# Shaping a minibinder against a YhcH/YjgK/YiaL family protein

The target is a YhcH/YjgK/YiaL family protein from Lactobacillaceae.

Target sequence: MMLYATIKNIKKYHLLESKLKMVTDFLDNNDLESIEPGSLKIDGDNFFVNVLRYETQDEDKRSWESHDKYLDVHVLLDGTEGLEVTNTSEMNRVEYNDVKDKATLTGDPNVKLTLKPGEMLVCYPDDGHKTGIQVTDTPSNLKKFVFKVKL

Starting minibinder sequence: MILEVKYNEDGYPKSIKFIVDGKIVTVHLSFLGLDDDLYKFKYVTFPVKVNGKIYWMQYDIKTKKLRQL

This is the structural model for those sequences.
Amino acid sequence: MMLYATIKNIKKYHLLESKLKMVTDFLDNNDLESIEPGSLKIDGDNFFVNVLRYETQDEDKRSWESHDKYLDVHVLLDGTEGLEVTNTSEMNRVEYNDVKDKATLTGDPNVKLTLKPGEMLVCYPDDGHKTGIQVTDTPSNLKKFVFKVKL
Amino acid sequence: MILEVKYNEDGYPKSIKFIVDGKIVTVHLSFLGLDDDLYKFKYVTFPVKVNGKIYWMQYDIKTKKLRQL
């Protein structure tokens, strides 16, 4: 079950998902604006973050994906991002990259979200998701943190 | 000082072998979850523990240089 929340309010969900404490501790203790795009291995493969800056694209140019082994936490710092979510039980699993822990999926969106700065989406393995979707008249330049927490 | 870097099929560093505080260390880097956005990375940053001390290392993907933070 996905969680849509703000950074300010996500701590209310720690009893439901204790792994979110690692994410919130990182968000509280770091100058997020100063961190440049790259991969930051906080605790090896158990907890890392990808810091990204890229432009949104049309929906048909973005791919559906899910992850079997990781909690996937998207935090938007700048820009406006379209996201879509569908339970993987309603999707077709086309392939799985075991090295990247990435399933490629096809299917239709059940939930559409517009993520704004200070907002976040927590995706579980059951949450098939498509991200980086343009929802503004022109492409939006995103800055986002994608945390990976091993389950 | 870098001794060896091994790369995956996408050109992302898979492992880095280097010297820090007089010790040879090999770090294995797992890349998960981001298909088309990998090329936007500038750095891979990671800690290593050597002689009881934690060293934060940063590998620049474009210049292929390793530095201690």
């Amino acid at each position: 079950m996905m969680l849509y929340a703000t950074i300010k309010n996500i701590k209310k969900y720690h009893l439901l998902e204790s792994k979110l404490k690692m994410v919130t501790d990182f968000l509280d203790n770091n100058d997020l604006e100063s961190i440049e795009p790259g991969s930051l291995k906080i605790d090896g493969d158990n907890f890392f973050v990808n810091v990204l800056r890229y432009e949104t694209q049309d929906e048909d140019k973005r791919s559906w994906e899910s992850h079997d082994k990781y909690l996937d936490v998207h935090v938007l710092l700048d820009g406006t991002e379209g996201l879509e979510v569908t339970n993987t039980s309603e999707m077709n699993r086309v392939e799985y990259n075991d090295v990247k822990d990435k399933a490629t999926l096809t299917g239709d969106p059940n939930v559409k979200l517009t993520l704004k700065p200070g907002e976040m989406l927590v995706c579980y393995p059951d949450d098939g998701h498509k991200t980086g979707i343009q929802v503004t008249d022109t492409p939006s330049n995103l800055k986002k943190f994608v945390f990976k927490v091993k389950l | 000082m870098i001794l060896e870097v091994k790369y995956n099929e996408d050109g992302y560093p898979k492992s880095i072998k280097f010297i820090v505080d007089g010790k040879i260390v090999t770090v294995h880097l797992s890349f998960l979850g981001l298909d088309d956005d990998l090329y936007k990375f500038k750095y891979v940053t990671f800690p290593v523990k050597v002689n009881g001390k934690i060293y934060w290392m940063q590998y620049d993907i474009k210049t292929k240089k390793l530095r201690q933070l």

All structures and binding effects described here are computed predictions that have not been tested by experiment.

## 1. Asp37→Val and Trp56→Ile

In the starting design, our first parent, binder loop residue Asp37 rests against the target's Leu52 and Tyr54 and forms a salt bridge with Arg62. Trp56, on the binder's fifth strand, grazes target Leu40, Lys41 and Ile42.

The modelled interface deteriorates sharply, and both changes are dropped. The mutant has no reliable docking position. Losing the charge pair or the large ring could be responsible, but the effects cannot be separated.

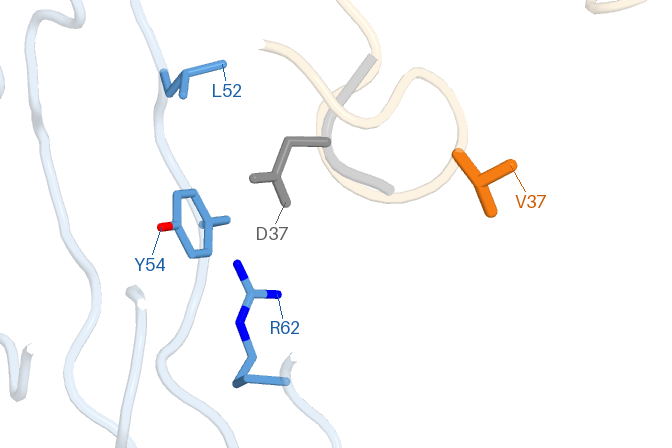
Asp37→Val laid onto the parent's pose near target Leu52, Tyr54 and Arg62, with the old side chain gray, the new one orange and target residues blue. Dashes in these pictures mark polar contacts in a single prediction; the text follows the consensus of the predictions, so the two can differ.

## 2. Phe31→Val

Binder loop residue Phe31 makes only glancing contact with target Lys41, Val99 and Lys100. Valine is predicted to be very damaging and is discarded. No convincing complex emerges, which such light contacts do not explain. The ring may help shape the loop.

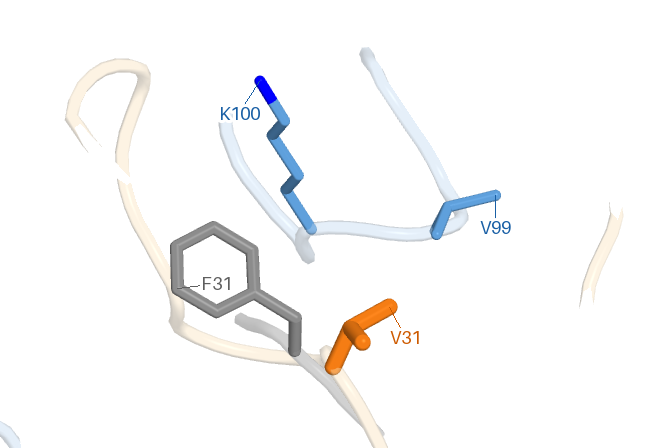
Phe31→Val beside target Val99 and Lys100.

## 3. Leu32→Pro

Next along the binder loop, Leu32 lies against target Phe48, Tyr70, Lys100 and Asp101. With proline the modelled interface improves, and this mutant becomes the parent.

Pro32 keeps the contacts with the aromatic Phe48 and Tyr70. Elsewhere, binder Phe31 gains target Ser39, binder Leu38 gains target Tyr54, and the salt bridge to target Arg62 passes from binder Asp37 to Asp36. Binder Leu29 and Asp37 release target Lys41 and Leu52, respectively. Proline restricts the backbone, so it may favor a loop shape that suits this surface.

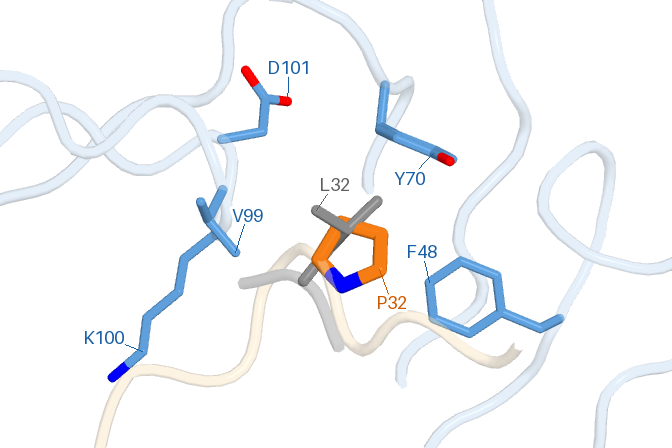
Leu32→Pro with target Phe48, Tyr70, Lys100 and Asp101.

## 4. Asp35→Pro

Binder loop residue Asp35 touches target Lys102 but also sits near the like charge of Glu65. The predicted effect of proline is negative, so aspartate stays. Pro35 contacts target Leu52 instead. Relief from repulsion apparently fails to make up for losing the lysine contact or constraining the backbone here.

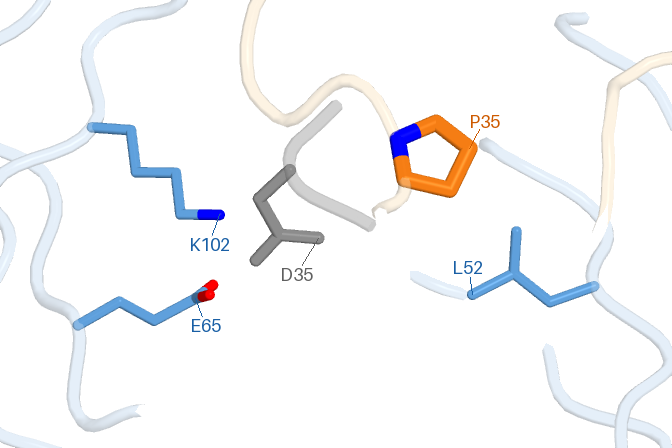
Asp35→Pro with target Leu52, Glu65 and Lys102.

## 5. Phe41→Gln

From the binder loop, Phe41 spreads across target Gly38, Ser39, Asn50 and Leu52. The modelled interaction gets much weaker with glutamine, and the parent stands.

Gln41 touches target Pro37 and Leu52 and hydrogen-bonds to the backbone of Arg53. Meanwhile, binder Asp35 loses target Lys102, and binder Asp36 loses its bridge to Arg62. The polar side chain may draw the loop into a less favorable arrangement.

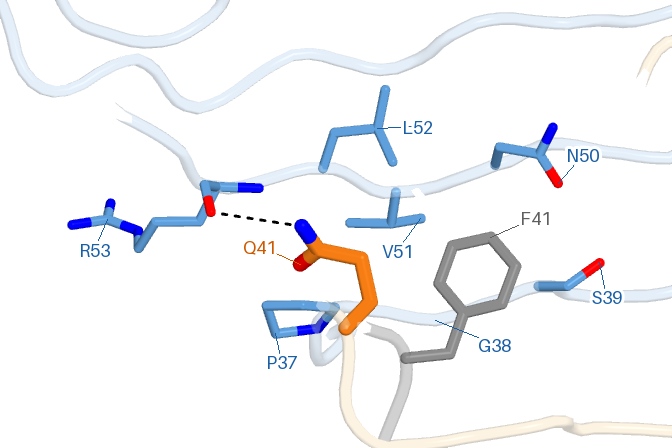
Phe41→Gln among target Pro37, Gly38, Ser39, Asn50, Leu52 and Arg53.

## 6. Phe46→Leu

Phe46, on the binder's fourth strand, leans on target Lys41. Leucine is predicted to be damaging and is not kept. It still reaches Lys41, now joined by binder Leu29, but binder Asp36 loses its salt bridge to target Arg62. An aromatic face probably suits lysine better, since it can engage both the hydrocarbon stem and the positive charge.

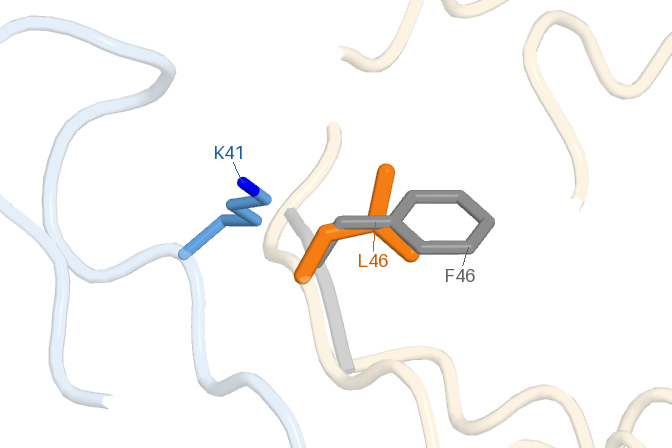
Phe46→Leu next to target Lys41.

## 7. Val44→Ser

On the same binder strand, Val44 just brushes target Ser39. Serine has a strongly negative predicted effect and is rejected. The mutant cannot be placed on the target with confidence. Valine favors strand geometry, so it may support binder Tyr43 and Thr45, whose backbones pair with the target's.

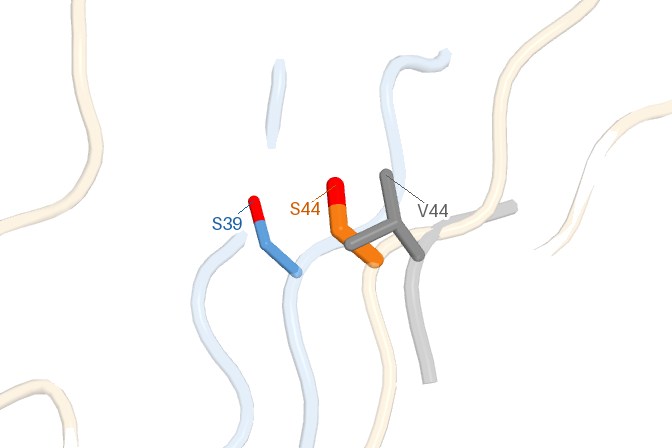
Val44→Ser next to target Ser39.

## 8. Trp56→Tyr

Binder Trp56 skims target Leu40, Lys41 and Ile42 from the fifth strand. With tyrosine the modelled interaction gets weaker, so tryptophan remains. Tyr56 has no lasting contact with the target, suggesting that the larger ring system supplies useful reach or supports the binder's own sheet.

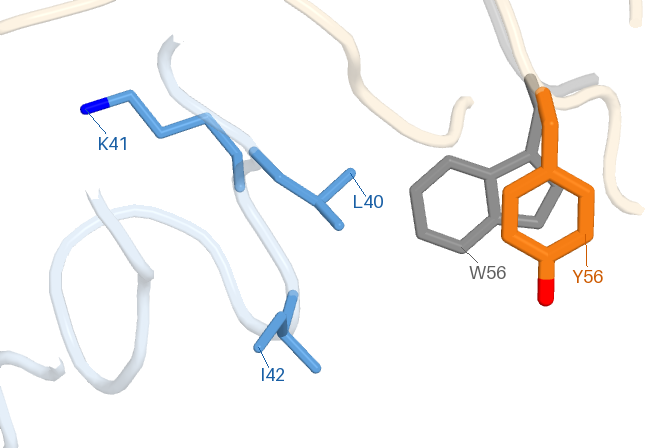
Trp56→Tyr with target Leu40, Lys41 and Ile42.

## 9. Leu34→Trp and Val44→Tyr

Binder loop residue Leu34 sits against target Asn50, while binder strand residue Val44 lightly meets target Ser39. When both are enlarged, the modelled interface deteriorates badly, and neither change is retained.

Trp34 leaves Asn50 and only grazes target Lys100. Tyr44 settles against Ser39 and binder Phe31 gains target Phe48, but binder Asp35 loses target Lys102. Tryptophan may be too bulky for its spot, though either change could carry the cost.

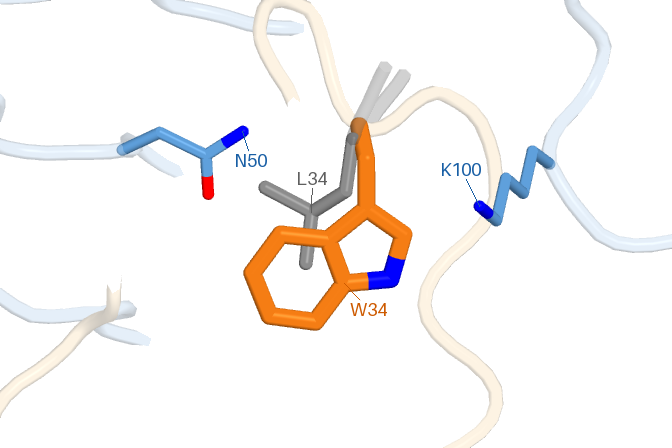
Leu34→Trp with target Asn50 and Lys100.

## 10. Asp35→Pro and Gln58→Arg

Binder Asp35 lies against target Lys102 and near Glu65, whereas Gln58, on the binder's fifth strand, has no consistent target partner. The pair is predicted to be damaging, leaving the parent in place.

Pro35 again contacts target Leu52, and binder Tyr39 picks up target Arg53. Arg58 finds no steady partner either. The result resembles Asp35→Pro alone, so arginine offers no evident rescue.

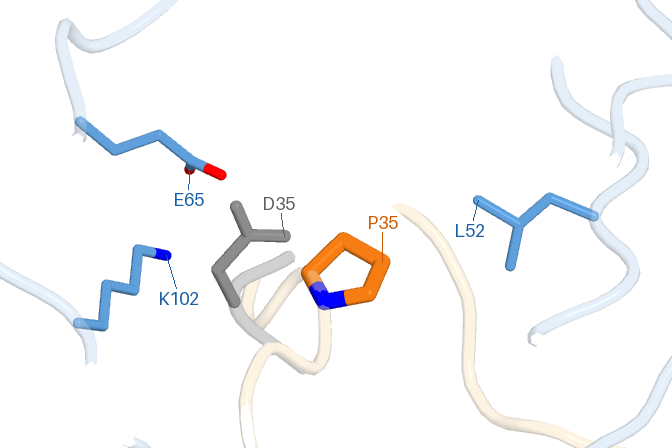
Asp35→Pro near target Leu52, Glu65 and Lys102.

## 11. Asp35→Glu and Val44→Leu

Each change adds a carbon to a binder side chain: Asp35, which touches target Lys102 near Glu65, and Val44, which skims target Ser39. The predicted effect is negative, and both are set aside.

Glu35 scarcely meets Lys102, and Leu44 remains marginal at Ser39. The longer acid may fit poorly, or leucine may support the strand less well than valine.

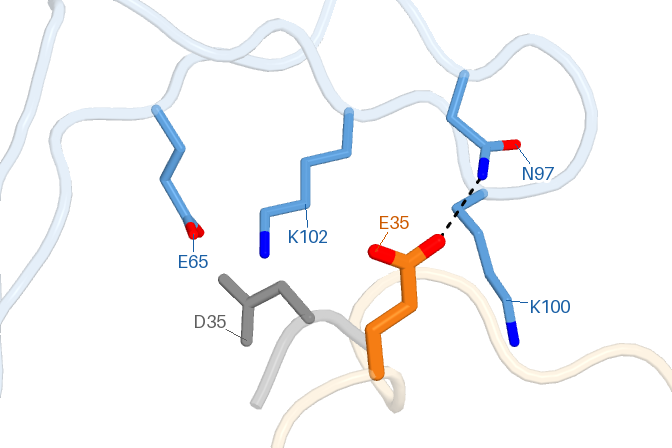
Asp35→Glu with target Glu65, Asn97, Lys100 and Lys102.

## 12. Phe46→Trp

Binder Phe46 presents its ring to target Lys41. Tryptophan is predicted to be tolerated, with no clear gain, so the parent keeps phenylalanine. Trp46 lies against the same lysine. Taken with the leucine mutant, this suggests that aromatic character matters more here than ring size.

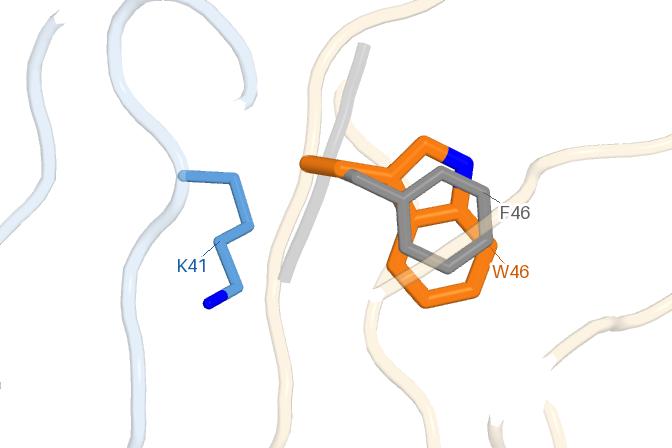
Phe46→Trp next to target Lys41.

## 13. Phe41→Gln and Phe46→Glu

Binder Phe41 covers target Gly38, Ser39, Asn50 and Leu52, and binder Phe46 contacts target Lys41. With both made polar, the modelled interaction gets far weaker, and the mutant is discarded.

No dependable binding arrangement appears. Glutamate could in principle pair with Lys41, but it does not rescue Phe41→Gln, which is already predicted to be very damaging alone.

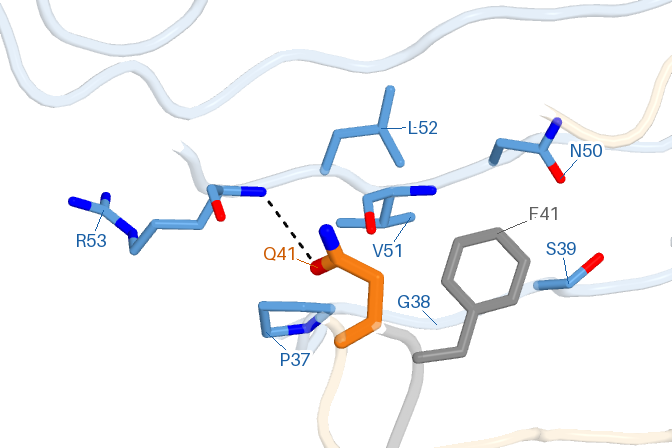
Phe41→Gln near target Gly38, Ser39, Asn50, Leu52 and Arg53.

## 14. Tyr43→Lys

Tyr43, on the binder's fourth strand, rests on target Glu36 and forms backbone hydrogen bonds with Pro37 and Ser39. The modelled interface deteriorates with lysine, so tyrosine stays.

Lys43 retains only the backbone link to Ser39 and makes no salt bridge with Glu36. Binder Asp35 and Asp36 also lose target Lys102 and Arg62, respectively. The ring's packing seems more useful than a nominally complementary charge.

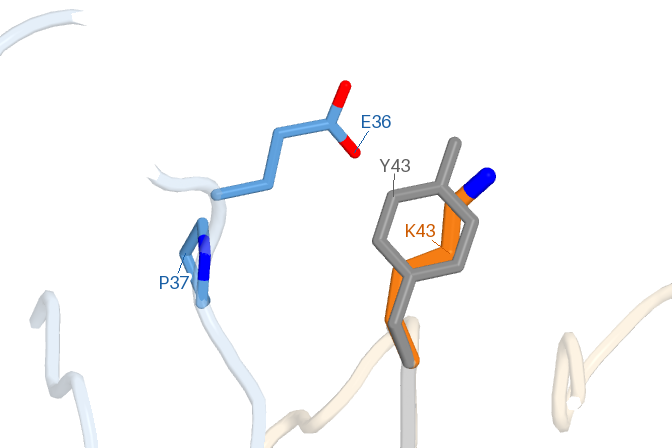
Tyr43→Lys with target Glu36 and Pro37.

## 15. Asp10→Asn and Lys42→Pro

Both binder loop residues form salt bridges, Asp10 with target Lys100 and Lys42 with target Glu36. Lys42 also makes a backbone hydrogen bond to target Pro37. The predicted effect is severely negative, and the parent is retained.

Asn10 hardly reaches Lys100, and Pro42 merely rests against Pro37. Neither is charged, and proline has no backbone NH to donate. The lost polar interactions plausibly explain the result, although each change's share is unknown.

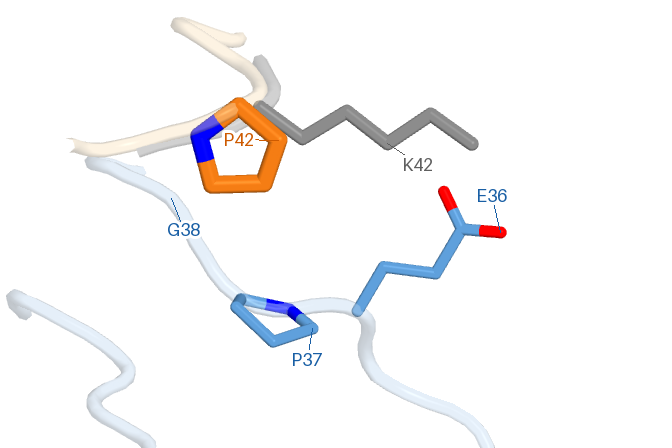
Lys42→Pro with target Glu36, Pro37 and Gly38.

## 16. Ser30→His

Binder loop residue Ser30 hydrogen-bonds to target Asp45 and, through its backbone, to Lys41. Histidine leaves the modelled interaction essentially unchanged and is not carried forward. His30 preserves those bonds and adds packing against Asp45, suggesting that hydrogen bonding counts for more than extra bulk here.

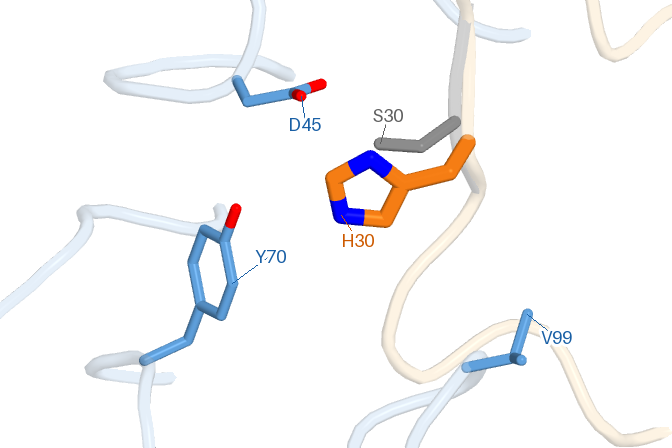
Ser30→His with target Asp45, Tyr70 and Val99.

## 17. Asp35→Glu and Trp56→Asn

Binder Asp35 contacts target Lys102 close to Glu65, and binder Trp56 brushes target Leu40, Lys41 and Ile42. Together the changes are predicted to be damaging, and both are dropped.

Glu35 keeps Lys102 but now presses against the like-charged Glu65, while Asn56 has no stable target contact. Repulsion and loss of the large ring are both possible causes.

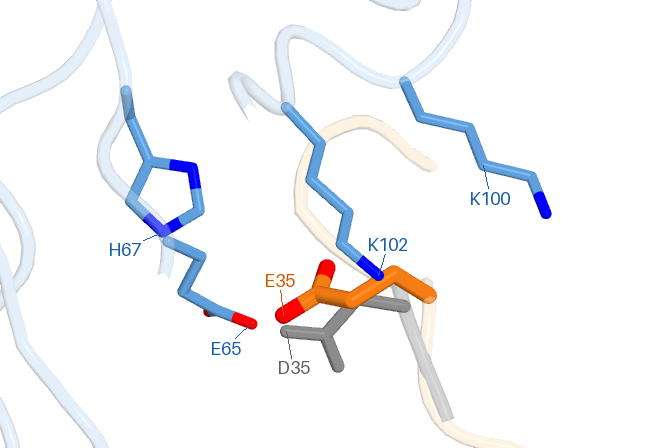
Asp35→Glu with target Glu65, His67, Lys100 and Lys102.

## 18. Phe31→Glu

In the current parent, binder Phe31 lies against target Ser39 and Lys41. The modelled interaction gets weaker with glutamate, so phenylalanine remains. Glu31 contacts target Val99 instead of pairing with Lys41. As with valine, losing the broad ring may deprive the loop of useful packing.

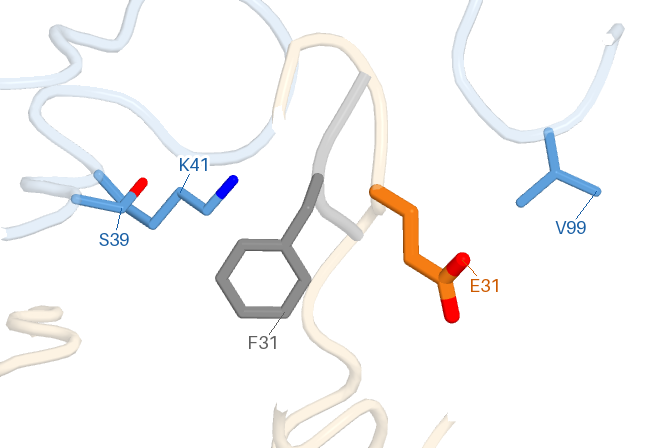
Phe31→Glu with target Ser39, Lys41 and Val99.

## 19. Asp36→Asn and Phe41→Leu

In the binder loop, Asp36 forms a salt bridge with target Arg62, and Phe41 spans target Gly38, Ser39, Asn50 and Leu52. The combination is predicted to be advantageous, and both changes are kept.

Asn36 only grazes target Lys100, and Leu41 contacts just Gly38. However, binder Asp35 leaves target Lys102 to take over the Arg62 bridge, binder Leu34 gains a backbone hydrogen bond to Lys102, and binder Leu29 regains target Lys41. The benefit probably comes from this rearrangement, and neither change can be credited alone.

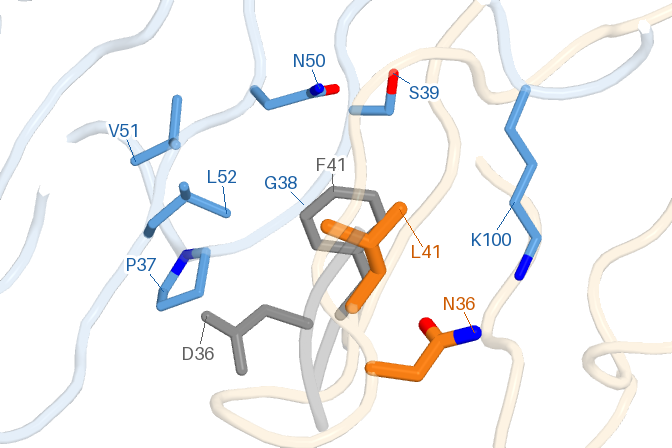
Phe41→Leu and Asp36→Asn with target Gly38, Ser39, Asn50, Leu52 and Lys100.

## What this target wants from a binder

The best design combines Leu32→Pro, Asp36→Asn and Phe41→Leu. Its interface is confidently modelled and predicted to be far better than the starting one.

Final sequence: MILEVKYNEDGYPKSIKFIVDGKIVTVHLSFPGLDNDLYKLKYVTFPVKVNGKIYWMQYDIKTKKLRQL

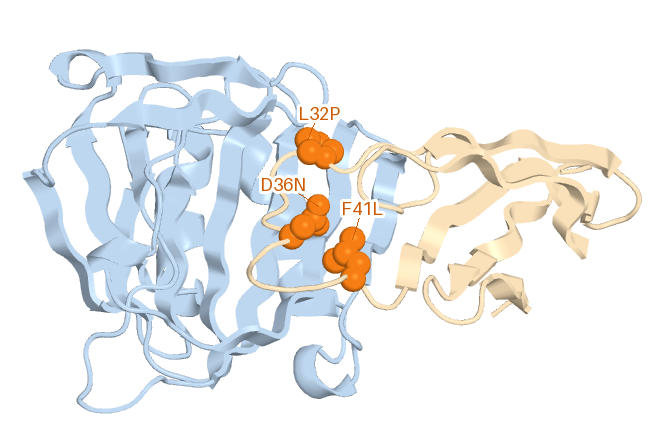
The final complex, with the target pale blue, the binder pale orange and side chains that differ from the start shown as orange spheres.

The predictions favor a binder strand whose backbone, at Tyr43 and Thr45, pairs with target Ser39 and Lys41. Along it, they prefer tyrosine at 43 against target Glu36, strand-forming valine at 44, and an aromatic ring at 46 against Lys41. Nearby, the binder's large Trp56 reaches target Leu40.

In the binder's long loop, they favor a hydrogen-bonding residue at 30 for target Asp45, phenylalanine at 31, and proline at 32 against target Phe48 and Tyr70. The backbones of binder Gly33 and Leu34 bond to target Lys100 and Lys102, while binder Leu38 and Tyr39 cover the area around target Tyr54. Binder position 41 appears to suit a hydrophobic side chain, with leucine tested only alongside Asn36. Aspartates at binder positions 10 and 35 complement target Lys100 and Arg62.

The predictions argue against proline at binder position 35, glutamine at 41, serine at 44 and a smaller side chain at 56. Tryptophan at 34 and proline at 42 are also suspect, though each appears only with another change. Finally, they disfavor trading the rings at 31 and 43 for charged side chains, even when an opposite charge lies close by on the target.